The starting design is an 81-residue minibinder that lays two helices against its target, a GIY-YIG domain-containing protein.

Target sequence: MRFSKWTHWSQRNNIDGIHFPGIYAIALADRSIEGQTFELIEAIAYFGMTNAIGGLRSRLYAFNQTIIGKKGHGGAKRFITKHTDSKWLAERLFVSVYPVACSPNSGRPSDLRKMGKVAQLEYEYFARYVEAFGRLPEFNDQKRSPKSRV

Starting design: LNLEGLGPKEKMEAILEYILKELYEKARKVSLAIHEFKEMLADPSTAGGMSRETIEAKIAGLEKERAELDAVMDIIMKALE

In silico complex, binder last:
Amino acid sequence: MRFSKWTHWSQRNNIDGIHFPGIYAIALADRSIEGQTFELIEAIAYFGMTNAIGGLRSRLYAFNQTIIGKKGHGGAKRFITKHTDSKWLAERLFVSVYPVACSPNSGRPSDLRKMGKVAQLEYEYFARYVEAFGRLPEFNDQKRSPKSRV
Amino acid sequence: LNLEGLGPKEKMEAILEYILKELYEKARKVSLAIHEFKEMLADPSTAGGMSRETIEAKIAGLEKERAELDAVMDIIMKALE
Repeated sequence: MRFSKWTHWSQRNNIDGIHFPGIYAIALADRSIEGQTFELIEAIAYFGMTNAIGGLRSRLYAFNQTIIGKKGHGGAKRFITKHTDSKWLAERLFVSVYPVACSPNSGRPSDLRKMGKVAQLEYEYFARYVEAFGRLPEFNDQKRSPKSRV
Repeated sequence: LNLEGLGPKEKMEAILEYILKELYEKARKVSLAIHEFKEMLADPSTAGGMSRETIEAKIAGLEKERAELDAVMDIIMKALE
């Protein structure tokens, strides 16, 4: 498994492996990156993960609910705090997923190891992003707050 | 599933969220089956003697089932907005 091609936010449910646990990258870009092979780009604003039974599909649904003004996802809240126009934001979001095919509620040793890989992949990509750009993605960095920019 | 103390709207939402959770699990199980068949296409020694055509037909049937589950999930998600 590996990161999928960059997909526009409007097509987030049409990604192979979207029903599995895994990690995801969200990029905020003014020009479309749709269909490009995943690479670590500075425009990546957030990495997230899920081991929930709803998989990546459910996690991205919760992310979207927050973007459109409903309660949900803490990482997504930082996006709308900085970019208060939900339509403007949704037009510029792109997603890539790294699914890990497993059953998160089975209790089987092989599935538990795969769930552990999901957590490891998230930290691995934080480390790779820091190596490339000298910082965490903007919305993974707790020290970056909207107030410190005013 | 406990609906006690909820008004009519909240009862409806709790029921829909429960059904949605069940559909998530079913869609994941279908997706795992598709993943396993795709691995057999990539490594025929794991196919247990099934032909490529048989494996591809099983994947197509499972993809159709998953598309139907996704359509129902989309209806429920829309109703919960």

All structures and binding changes here come from a computational model that scores predicted interfaces; none is measured.

The binder's first helix runs from the target's I53, G54 and S58 to loops carrying target residues H19, F20 and A101 through N105. Its second helix sets D70 and D74 against target R57, and M77 against target Y61. Each mutant is made from, and compared with, the template: the best design so far, initially the starting one.

## Mutant 1: position 28

R to E at position 28 scores level with the template. In the first helix, the arginine lies against target F20 and P104 and hydrogen-bonds to target S103 and N105. Glutamate keeps only S103 as a partner, which suggests the positive charge is dispensable. The template keeps R28.

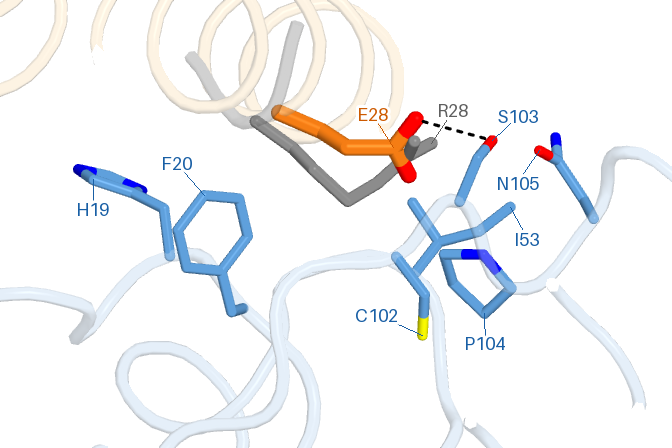
R to E at position 28, with the old side chain gray, the new one orange, and target residues including F20, S103, P104 and N105 blue. Throughout, dashed lines are the polar contacts of just the one model drawn; a bond that most other predictions lack is treated as absent in the text.

## Mutant 2: position 70

D to F at position 70 brings a large predicted loss. This second-helix aspartate hydrogen-bonds to target H19 and forms a salt bridge with target R57. Phenylalanine can do neither, a likely cause, though the model cannot place this mutant reliably.

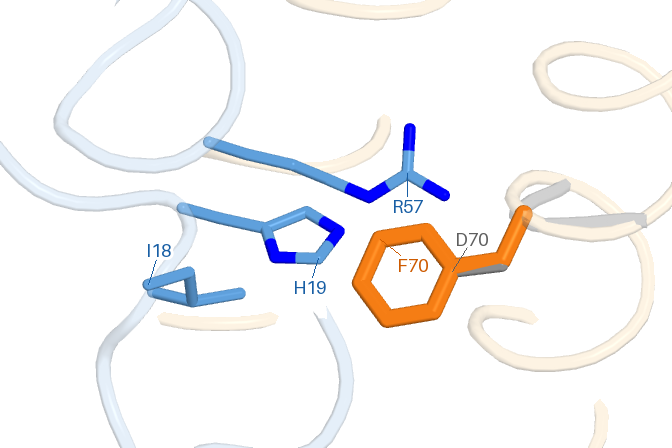
D to F at position 70, overlaid on the template's pose, near target H19 and R57.

## Mutant 3: position 31

With S to I at position 31, the design scores far below the template. The small serine sits on the first helix against target F20. A bulkier, branched isoleucine may not fit there, but the mutant's position on the target is too uncertain to confirm this.

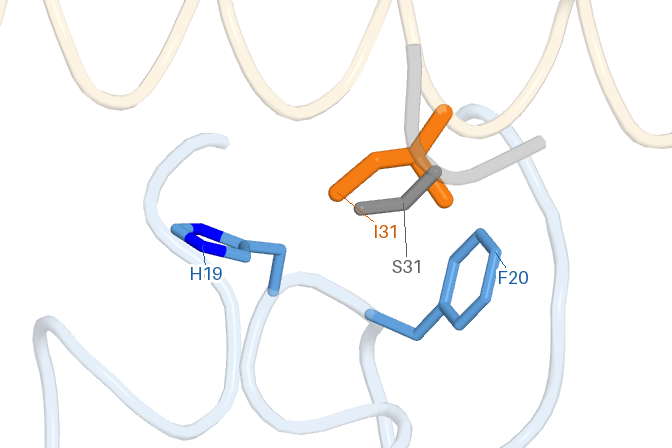
S to I at position 31, beside target H19 and F20.

## Mutant 4: position 24

Y to N at position 24 is inferior by the score. The tyrosine, on the first helix, rests on target G54 and S58, whereas asparagine only grazes them and target R57. Glycine and serine leave a shallow surface that a broad ring can cover, and the short amide probably leaves it exposed.

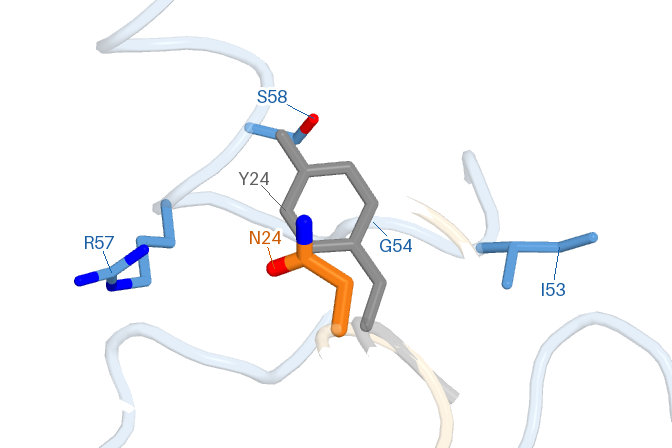
Y to N at position 24, with target G54, R57 and S58.

## Mutant 5: position 28

R to M at position 28 leaves the score essentially unchanged. Methionine gives up the arginine's hydrogen bonds to target S103 and N105 and nestles against target I53 and P104. Nonpolar contact may offset the lost polar bonds. The starting design remains the template.

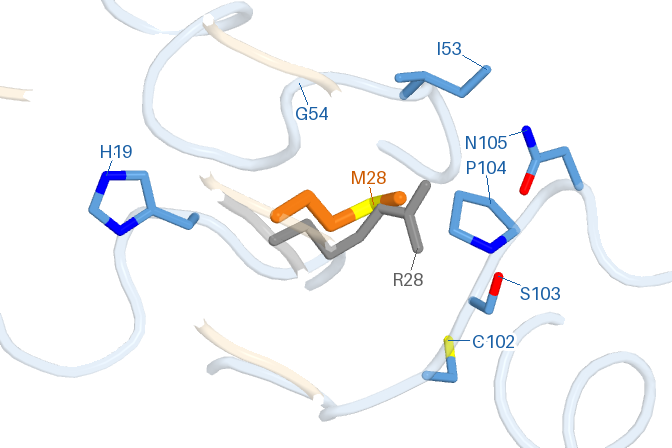
R to M at position 28, among target I53, S103, P104 and N105.

## Mutant 6: position 21

K to F at position 21 gives a predicted gain. The lysine leans on target I53, while the phenylalanine reaches from the first helix to S58 and Y61 on a target helix. The binder's E17 and L20 also pick up contacts with that tyrosine. An aromatic ring is a natural partner for another, and the benefit plausibly comes from this whole cluster. F21 is carried forward in the new template.

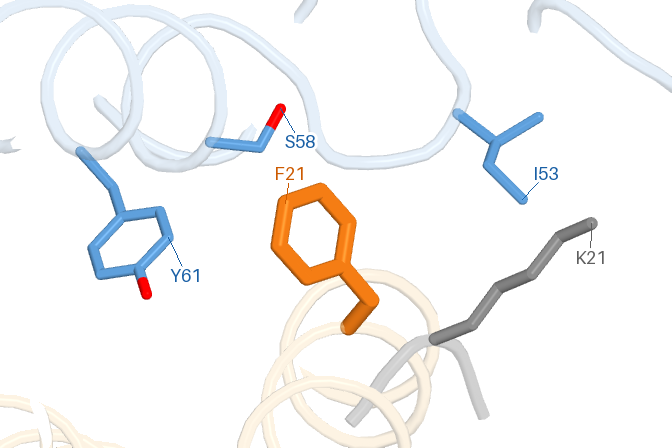
K to F at position 21, with target I53, S58 and Y61.

## Mutant 7: position 80

L to F at position 80 is far inferior by the score. At the end of the second helix, leucine touches target Y61 while its backbone hydrogen-bonds to target Q65 and K70. Phenylalanine hardly meets Y61, and binder E17 loses its hold on that residue too. The rigid ring may disturb the arrangement around the tyrosine.

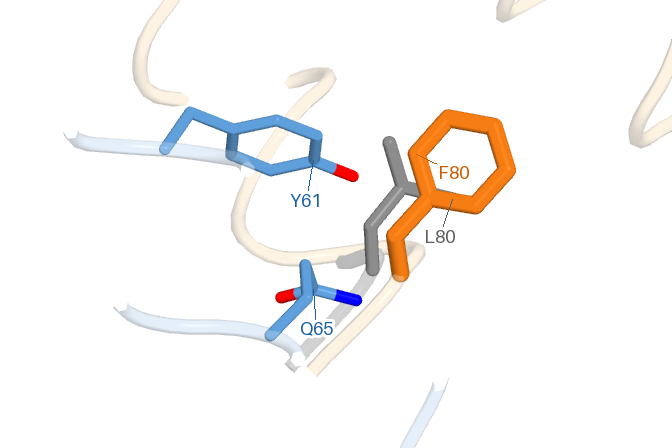
L to F at position 80, near target Y61 and Q65.

## Mutant 8: position 80

L to V at position 80 produces neither a predicted gain nor a loss. Valine preserves the contact with target Y61 and both backbone hydrogen bonds, so a smaller aliphatic group seems sufficient. A new salt bridge between binder E13 and target K70 brings no evident benefit, and L80 stays.

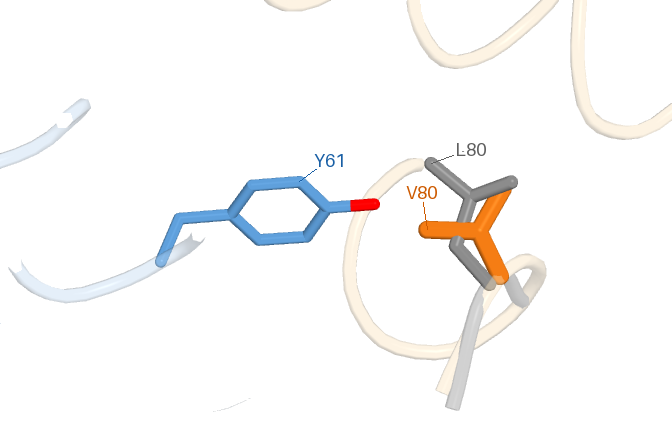
L to V at position 80, beside target Y61.

## Mutant 9: position 21

F to T at position 21 scores below the template. Threonine merely brushes target I53, abandoning the ring's contacts with target S58 and Y61, and binder E17 lets go of Y61 as well. Together with the lysine comparison, this suggests that the ring helps seat this stretch of helix.

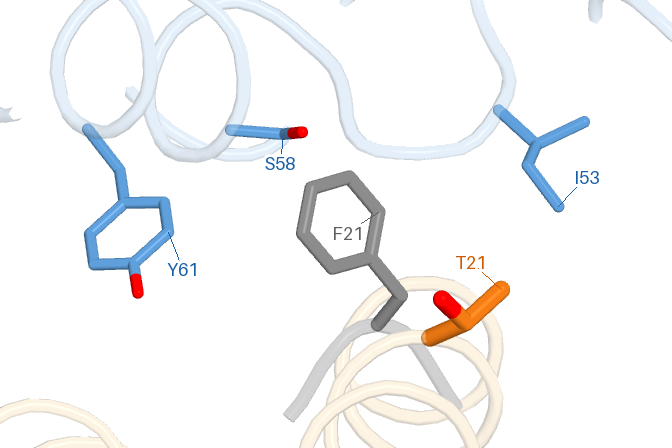
F to T at position 21, with target I53, S58 and Y61.

## Mutant 10: position 20

The mutation L to F at position 20 causes a large predicted loss. The leucine belongs to the first-helix cluster around target Y61. A larger ring could crowd that cluster, but the model finds no dependable placement for the mutant, so contacts cannot settle the cause.

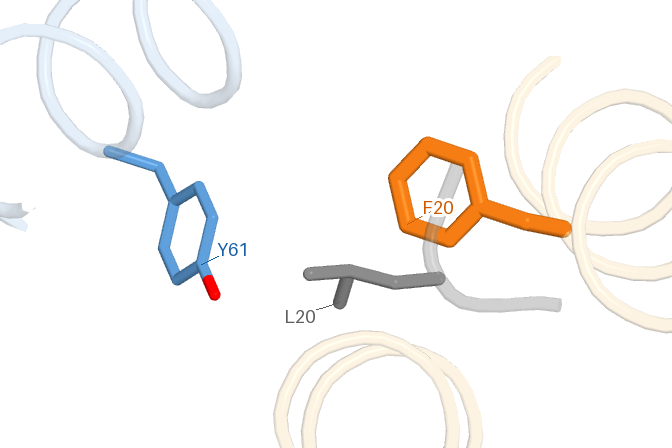
L to F at binder position 20, next to target Y61.

## Mutant 11: position 24

Y to F at position 24 is superior by the score. In the template, tyrosine covers target G54, R57 and S58; phenylalanine keeps these and adds target Y61. The side chains differ only by a hydroxyl, which is costly to bury without a hydrogen-bond partner. Given the asparagine result, the site appears to prefer a large nonpolar ring. F24 joins F21 in the template.

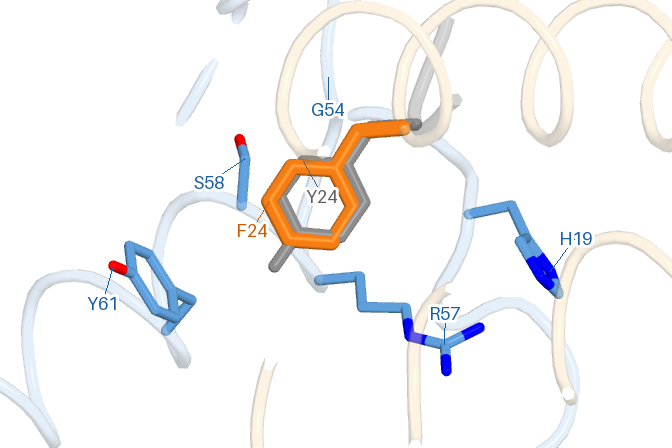
Y to F at position 24, with target G54, R57, S58 and Y61.

## Mutant 12: position 17

E to V at position 17 registers a predicted loss. This first-helix glutamate both lies against target Y61 and hydrogen-bonds to it. Valine scarcely reaches the tyrosine and has no polar tip, so it probably lacks both the length and the chemistry for this role.

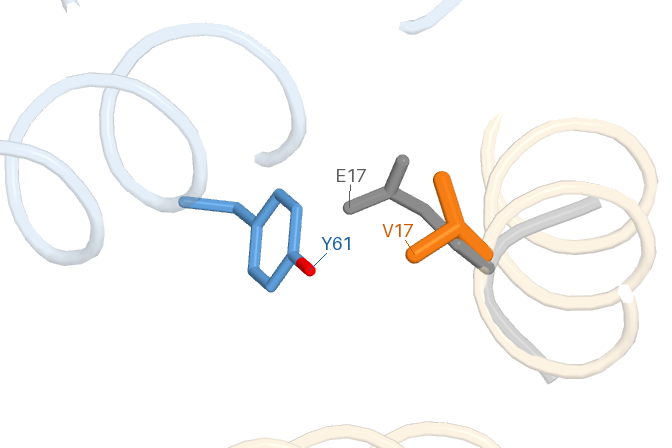
E to V at position 17, near target Y61.

## Mutant 13: position 25

E to P at position 25 scores far below the template. Glutamate rests on target I53, whereas proline makes no lasting contact, and binder E17 and L20 come away from target Y61. Proline lacks the backbone amide hydrogen that a helix relies on, so it likely distorts the first helix in the middle of the interface.

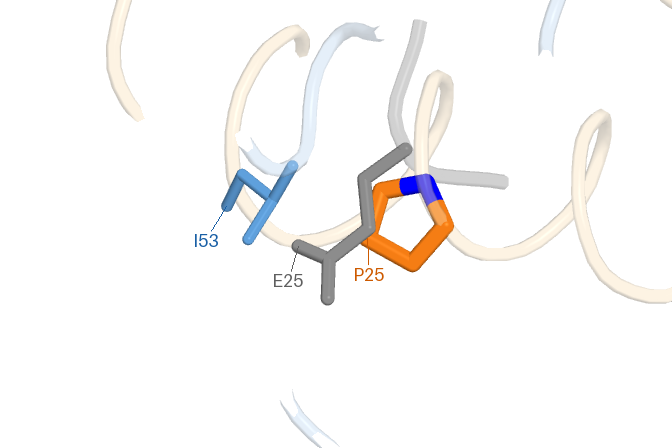
E to P at position 25, beside target I53.

## Mutant 14: position 80

L to M at position 80 roughly ties with the template. Methionine retains the backbone hydrogen bond to target K70 but drops the leucine's contact with target Y61. That side-chain contact therefore seems to matter little, and the template is unchanged.

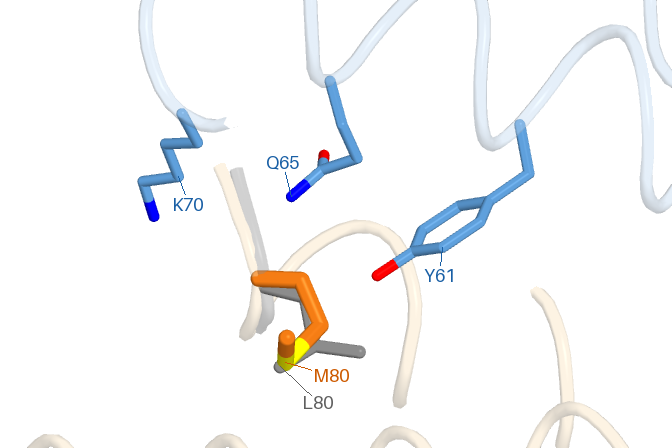
L to M at position 80, with target Y61, Q65 and K70.

## Mutant 15: position 80

L to R at position 80 is inferior by the score. Arginine keeps the backbone bond to target K70 and replaces nonpolar contact with a hydrogen bond to target Y61, while binder E17 loses its contacts with that tyrosine. Phenylalanine here also displaces E17, whereas valine and methionine do not, so the harm may be indirect.

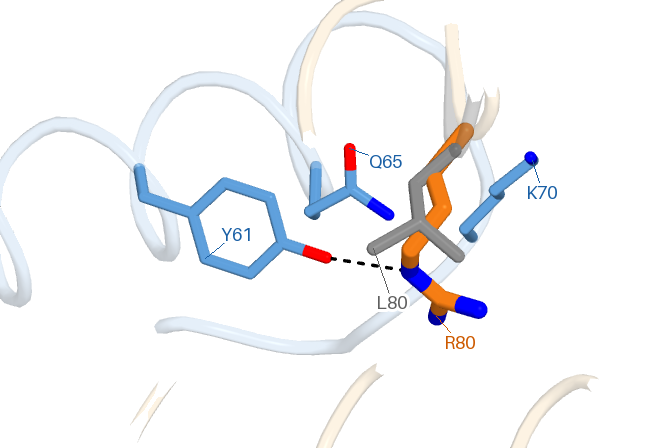
L to R at position 80, near target Y61, Q65 and K70.

## Mutant 16: position 77

M to E at position 77 scores above the template. On the second helix, methionine touches target N13 and Y61. Glutamate stays against Y61, hydrogen-bonds to N13 and forms salt bridges with target R12 and R57. A negative charge between two arginines probably outweighs what is lost elsewhere, including the salt bridge from binder E81 to target R12. E77 enters the template.

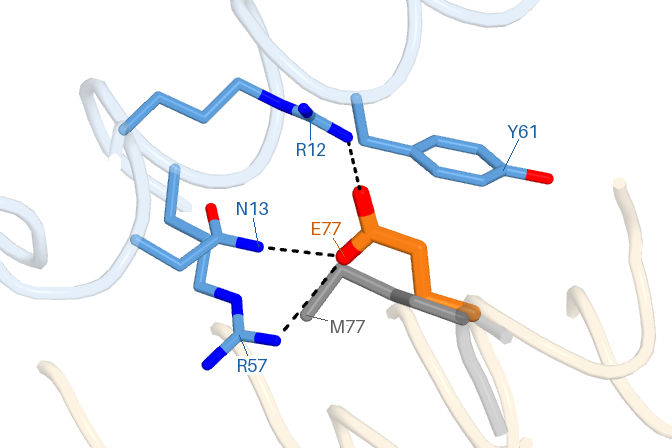
M to E at position 77, among target R12, N13, R57 and Y61.

## The resulting design

The best design of the series carries K to F at position 21, Y to F at position 24 and M to E at position 77. It scores far above the start, and its interface is predicted with confidence.

Final design: LNLEGLGPKEKMEAILEYILFELFEKARKVSLAIHEFKEMLADPSTAGGMSRETIEAKIAGLEKERAELDAVMDIIEKALE

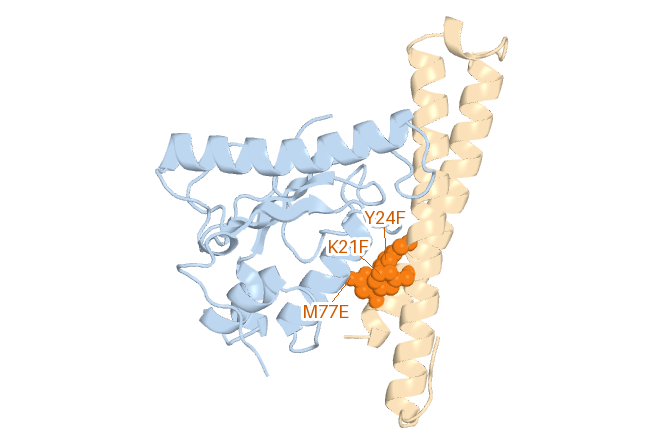
The final complex, with the target pale blue, the binder pale orange and the side chains that differ from the start as orange spheres.

## What this target wants

The predictions favor nonpolar rings at binder positions 21 and 24, covering the target surface from G54 to Y61. Around target Y61, they prefer a hydrogen-bonding glutamate at binder position 17 and leucine at 20. On the second helix they favor acidic side chains: D70 for target H19 and R57, and E77 for target R12, N13 and R57. Binder D74 also pairs with target R57, although no mutant tests it.

There is latitude at binder position 28, where arginine, glutamate and methionine score alike, and at 80, where leucine, valine and methionine do. The predictions disfavor phenylalanine at binder positions 20, 70 and 80, arginine at 80, valine at 17, isoleucine in place of the small S31, short polar residues at 21 or 24, and proline at 25 within the first helix.